# A helical minibinder on the strands of an IS5 transposase

The target was an IS5 family transposase from Enterobacteriaceae, possibly a single domain of it: TRGEIAHLVIDSTGLKVFGEGEWKVRKHGKERRRIWRKLHLAVDSNTHEVVCADLSLNNVTDSEAFPGLIRQTHRKIRAAAADGAYDTRLCHDELSRKKISALIPPRKGAGYWPGEYADRNRAVANQRLSGSNARWK

The starting binder had 68 residues: QDYKKSMKKAEKFLNFVKDLIDEMGIDDDDKIDKILKAFLEVLKKMTIDNYDELKKKLKRIIKEANNQ

Predicted starting complex, target first:
């Protein structure tokens, strides 16, 4: 059996829409548009195993797809890393519920969130301090 | 920090599936749905070392789905 995942990375692969290209439908006289989808992945960064994978339509945001994606696995996860597209209450709540450490950078210009988001709000504070220090070097 | 290699391989797989569907002229919704579900299951078995094996398996699955 597979053990605990120390570090899971979540991301989506490029969003591609076939222009207005269409696949013919199986019904005569009708054409159906073929629309590319977003591929959402959760990868164990130590073993390189793809742990979770899902496809969504283009209009599903990365954070909207995240709870369903992470729920594909029942393995214990210590930490999950993702880019700022996942810096939402939805993603942080899901990770907190599963007791997974969230390694998600705050979005540019992020504010503090009231409630039980201490780790996320500390990341906001640290991001602000780094910006101030960069000015002097 | 080779996790980006896994992401790139998955992207290559998706492009491979797209190209093969287009090349074979597959336009049946039920066939396409079966192919995409098989793609996702194959992807969850992917490691850094088994890409070529899984690519061949997926190509066979797509051809069989199209002939049914």
């Amino acid at each position: 059996t597979r053990g605990e995942i120390a570090h899971l990375v979540i991301d989506s692969t490029g969003l591609k829409v076939f222009g207005e290209g269409e696949w013919k439908v199986r019904k005569h006289g009708k054409e159906r548009r073929r629309i590319w989808r977003k591929l959402h992945l959760a990868v164990d960064s130590n073993t390189h195993e793809v742990v979770c994978a899902d496809l969504s339509l283009n209009n599903v945001t990365d954070s909207e797809a995240f709870p369903g994606l992470i729920r594909q696995t029942h393995r214990k996860i210590r930490a999950a890393a993702a880019d700022g597209a996942y810096d939402t209450r939805l993603c942080h709540d899901e990770l907190s519920r599963k007791k997974i450490s969230a390694l998600i950078p705050p979005r540019k210009g992020a504010g503090y969130w009231p409630g039980e988001y201490a780790d996320r709000n500390r990341a906001v504070a640290n991001q602000r301090l780094s910006g101030s220090n960069a000015r002097w070097k | 920090q080779d996790y980006k290699k896994s992401m790139k391989k998955a992207e290559k797989f998706l492009n491979f599936v797209k190209d093969l569907i287009d090349e074979m002229g597959i336009d049946d919704d039920d066939k396409i749905d079966k192919i995409l579900k098989a793609f996702l299951e194959v992807l969850k078995k992917m490691t850094i070392d088994n890409y070529d094996e899984l690519k061949k398996k997926l190509k066979r699955i797509i051809k069989e789905a199209n002939n049914q």

The site consisted mostly of strands. The binder's first helix ran from target His48, past Val43 and Leu41, to Phe18 and Trp23, while its second crossed target Leu39 and the stretch from Val51 to Leu55. Every structure and effect on binding here was a computed estimate, presumably reasonable but never measured. Each mutant was compared with its parent, the best binder so far.

## The strand surface and its margins

Leu43 to Glu rendered the binder less potent in the prediction. This second-helix leucine had rested against target Leu39 and Leu41, whereas glutamate reached only Ala53. A carboxylate was probably a poor partner for that nonpolar patch.

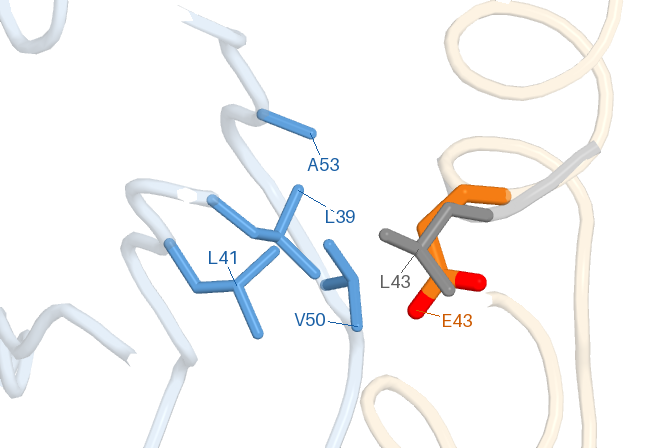
Leu43 to Glu near target Leu39, Leu41 and Ala53, with the old side chain gray, the new one orange and target residues blue. Here and below, any dashes link polar atoms that lie close in one sampled model; only those that persist from model to model count as bonds in the text.

Carrying Glu11 to Tyr, the binder was predicted to bind like the parent. Tyrosine kept the first helix's contact with target Thr13, reached Leu41 and hydrogen-bonded to Asp11. The binder also shifted, and the added contacts brought no evident gain.

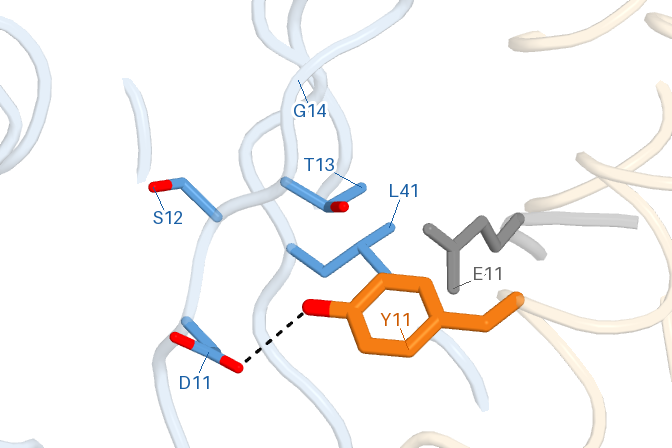
Glu11 to Tyr near target Asp11, Thr13 and Leu41.

The takeaway for Asp2 to Ala was that modelled binding held steady. Both residues lay against target His48, suggesting that this end of the first helix did not need an acid.

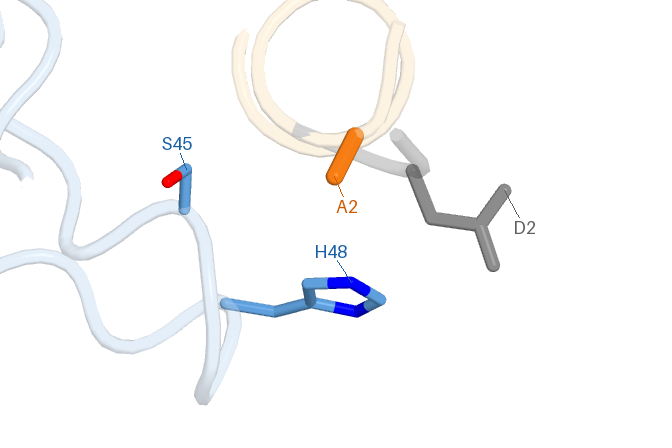
Asp2 to Ala near target Ser45 and His48.

Asp29 to Ser left the binder neither more nor less potent in the model. This second-helix aspartate had no lasting partner, and serine only grazed target Glu20, so little was exchanged.

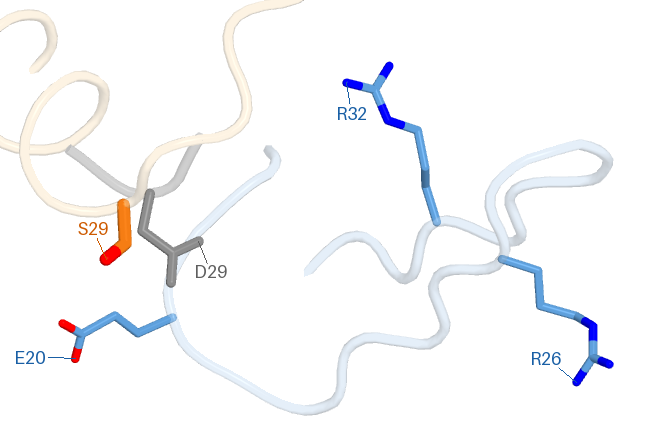
Asp29 to Ser near target Glu20, Arg26 and Arg32.

With Leu40 to Asn, the binder was expected to bind worse than the parent. From the second helix, leucine had covered target Ala53, Asp54 and Leu55, which asparagine merely brushed. The polar amide probably buried less nonpolar surface. The starting design remained the parent.

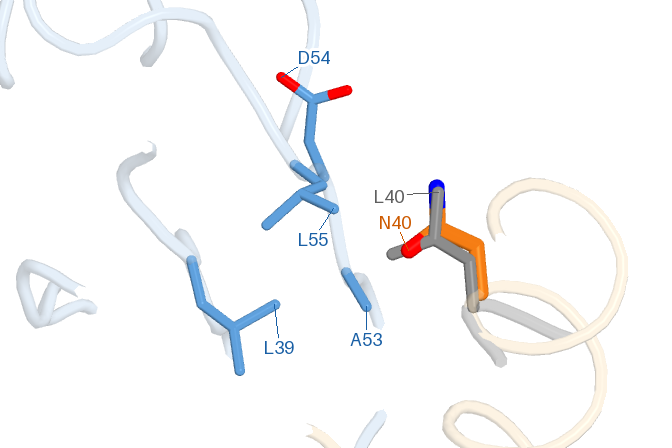
Leu40 to Asn near target Ala53, Asp54 and Leu55.

## Along the first helix

For Met7 to Phe, predicted binding improved, and the edit was kept. Methionine had touched target Asp11, Ser12 and Leu41. The ring gave up Ser12 but reached Val9 and Val43, and its broad, rigid face plausibly filled this hydrophobic patch better.

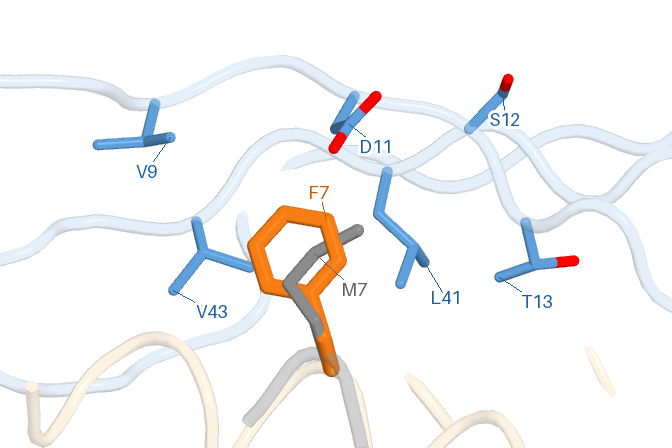
Met7 to Phe near target Val9, Asp11, Leu41 and Val43.

Lys18 to Gln made the binder more potent by prediction, and this mutant became the parent. Lysine had only skimmed target Lys16. Glutamine hydrogen-bonded to the backbone of target Lys16 and Phe18 and lay against Val17, Phe18 and Arg34, with its own backbone bonded to Arg34. An amide both donates and accepts hydrogen bonds, which likely suited the exposed strand, and it removed a positive charge from basic surroundings. Binder Asp19 also gained a salt bridge to target Arg34.

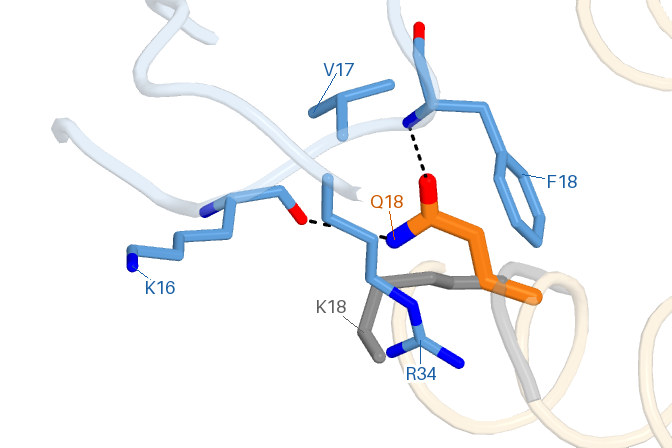
Lys18 to Gln near target Lys16, Val17, Phe18 and Arg34.

Carrying Glu11 to Lys, Gln18 to Ala and Lys34 to Asp, the binder was predicted to bind far worse than the parent. Lys11 gained a hydrogen bond to target Thr13, and binder position 34 had no lasting contact in either form. Ala18 retained only target Val17 and lost glutamine's hydrogen bonds. That loss was a plausible cause, although the edits were not separated.

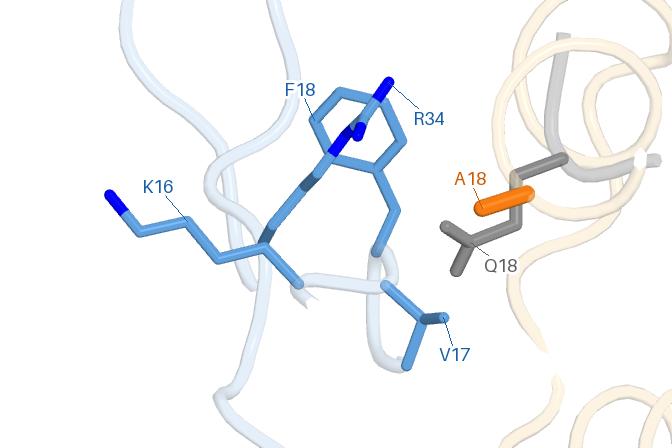
Gln18 to Ala near target Lys16, Val17, Phe18 and Arg34.

With Ala10 to Leu, computed binding deteriorated sharply. Both side chains met target Leu41, but the binder moved, and its Asp2 and Ser6 lost contacts with target His48 and Val43, respectively. There was apparently too little room for leucine beneath the helix.

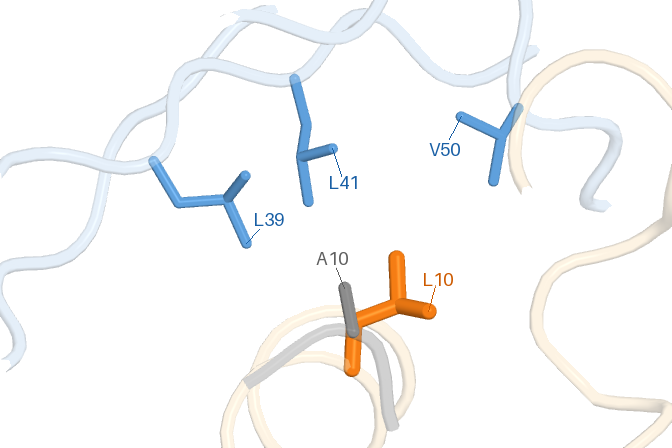
Ala10 to Leu near target Leu39, Leu41 and Val50.

## The helix ends and the His48 side

Together, Asp2 to Gly, Glu11 to Lys and Asp29 to Glu raised predicted potency, and all were carried forward. Gly2 gave up a hydrogen bond to target His48. Where Glu11 had made only glancing contacts, lysine hydrogen-bonded to target Thr13 and the Gly14 backbone and lay along Leu15. Asp29, which by then engaged target Trp23 and Arg32, gave way to a glutamate bonded to the Gly21 backbone. Lysine's reach and charge may have suited a spot near target Asp11, but it had also appeared in a much poorer mutant, and no edit could be credited alone.

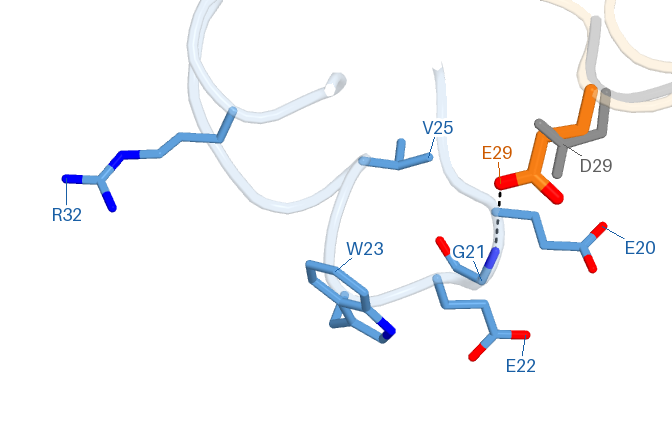
Asp29 to Glu near target Gly21, Trp23 and Arg32.

Bearing Ile48 to Val, the binder was expected to bind like the parent. Either side chain at this loop position rested against target His48, so the extra carbon seemed dispensable.

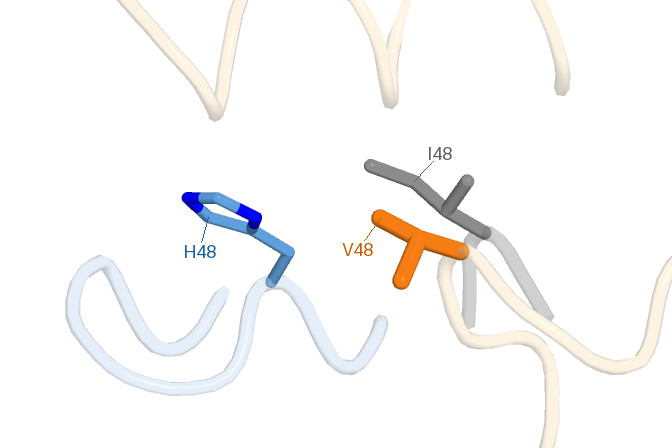
Ile48 to Val beside target His48.

For Ser6 to Tyr, Phe7 to Leu and Glu29 to Ala together, modelled binding fell steeply. Tyr6 touched target His48 but lost serine's bond to its backbone and the contact with Val43. Leu7 kept only target Leu41 from the ring's broad footprint, and Ala29 lost the bond to target Gly21. Losing the ring plausibly mattered, though the blame could not be apportioned.

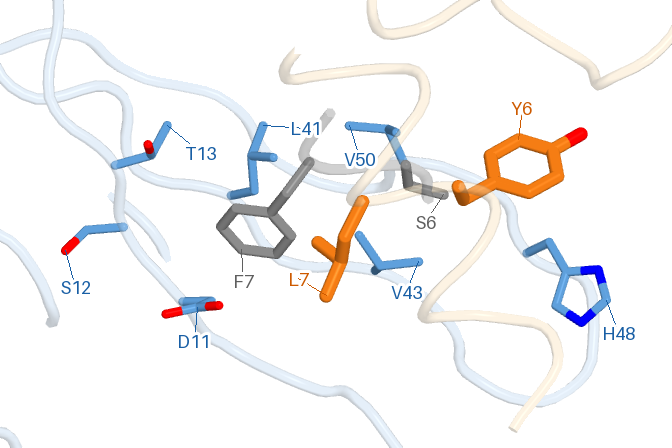
Ser6 to Tyr and Phe7 to Leu near target Thr13, Leu41, Val43 and His48.

Ser6 to Val alone left predicted potency about the same. Valine touched target Val43 and His48 without serine's hydrogen bond, so that bond appeared replaceable by a compact nonpolar contact.

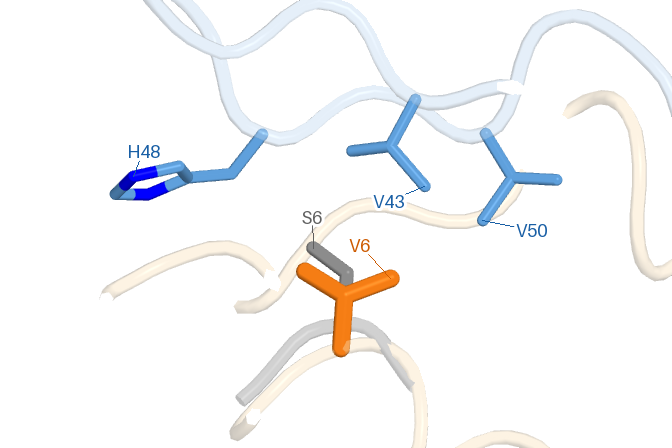
Ser6 to Val near target Val43, His48 and Val50.

## The connecting loop and the flanking helices

Carrying Asp27 to Ala, the binder was predicted to bind far worse than the parent. This loop aspartate had only brushed target Arg33, and alanine grazed Val25 and Arg32. Farther away, binder Lys11 and Gln18 lost hydrogen bonds to target Thr13 and Lys16, respectively. The local contacts did not explain so large an effect.

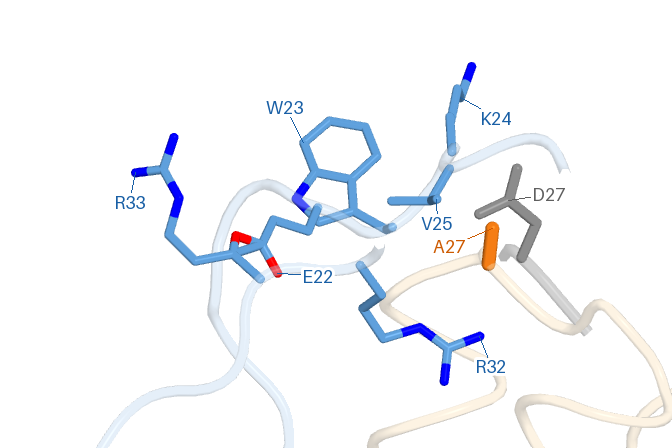
Asp27 to Ala near target Val25, Arg32 and Arg33.

The takeaway for Asp27 to Lys was that computed binding held steady. Lysine made only light contact with target Trp23, Lys30 and Arg32. Since reversing the charge was tolerated, attraction to target Arg33 was unlikely to be essential.

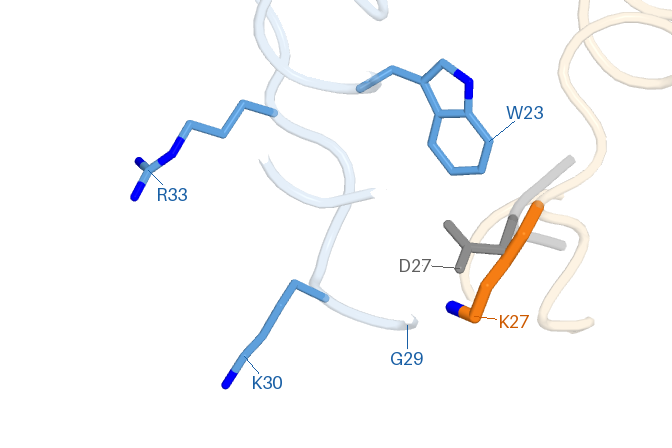
Asp27 to Lys near target Trp23, Lys30 and Arg33.

Leu14 to Met, Asp19 to Asn and Leu43 to Phe together rendered the binder far less potent in the model. Met14 kept target Leu15 but lost Val17, and neutral Asn19 forfeited the salt bridge to target Arg34. Phe43 added target Leu41 and Val50 to leucine's contact with Ala53, while binder Met46 stopped resting against Val50. Crowding or the lost contacts could have been responsible.

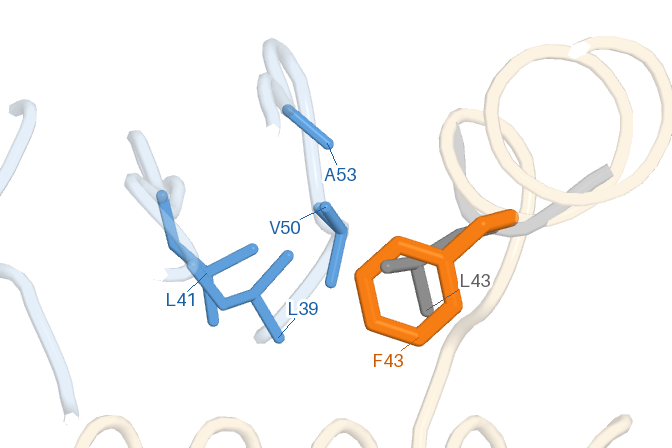
Leu43 to Phe near target Leu41, Val50 and Ala53.

With Ile21 to Leu, the binder was expected to bind much worse than the parent. Both isomers met target Phe18 from late in the first helix, but the binder shifted, and its Phe7 and Lys11 lost interactions with target Thr13. Isoleucine's branching may have helped seat the helix.

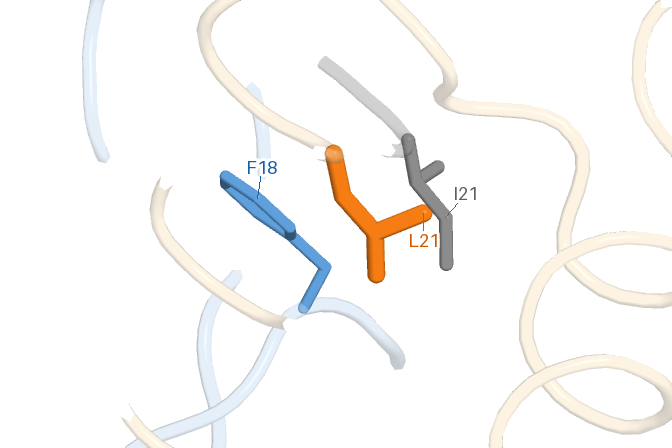
Ile21 to Leu beside target Phe18.

For Asp27 to Gln, predicted binding stayed level, and the parent was retained. In place of the light touch on target Arg33, glutamine lay against Trp23 and bonded through its backbone to Arg32. Aspartate, lysine and glutamine all served where alanine had not, hinting that the loop preferred a polar side chain of any charge.

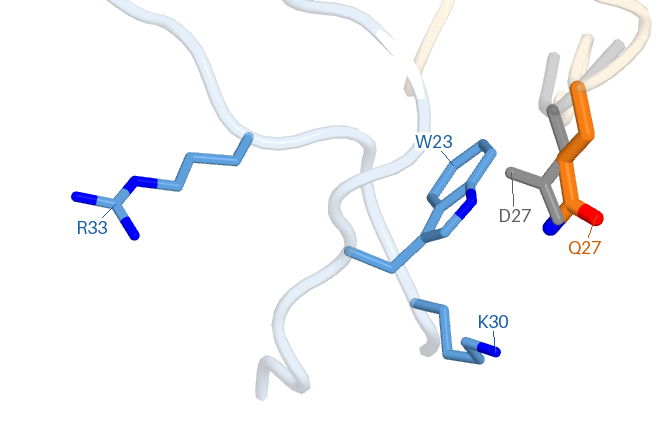
Asp27 to Gln near target Trp23, Lys30 and Arg33.

## The whole interface

The best design combined Asp2 to Gly, Met7 to Phe, Glu11 to Lys, Lys18 to Gln and Asp29 to Glu. It was predicted to bind far better than the start, through a confidently modelled interface: QGYKKSFKKAKKFLNFVQDLIDEMGIDDEDKIDKILKAFLEVLKKMTIDNYDELKKKLKRIIKEANNQ

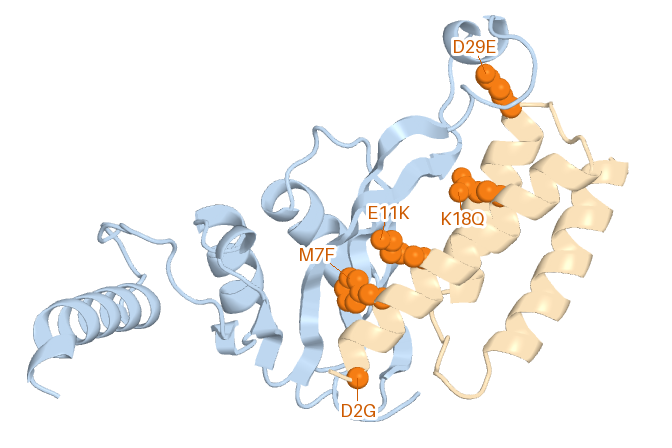
The final complex, with the target pale blue, the binder pale orange and side chains that differ from the start as orange spheres.

The predictions favored closely fitted nonpolar side chains over the target's strands: an aromatic ring at binder position 7 by target Leu41 and Val43, a small alanine at 10, isoleucine at 21 against target Phe18, and leucines at 40 and 43 near target Ala53. They also favored glutamine at binder position 18, bonded to the target backbone. Binder Lys11, Leu14, Glu29 and the Asp19 salt bridge to target Arg34 belonged to the best interface, but their separate contributions remained unresolved.

Binder positions 2, 6 and 48 tolerated small changes, and 27 accepted varied polar residues. The predictions argued against polar replacements at binder positions 40 and 43, added bulk at 10, leucine at 21 and alanine at 27.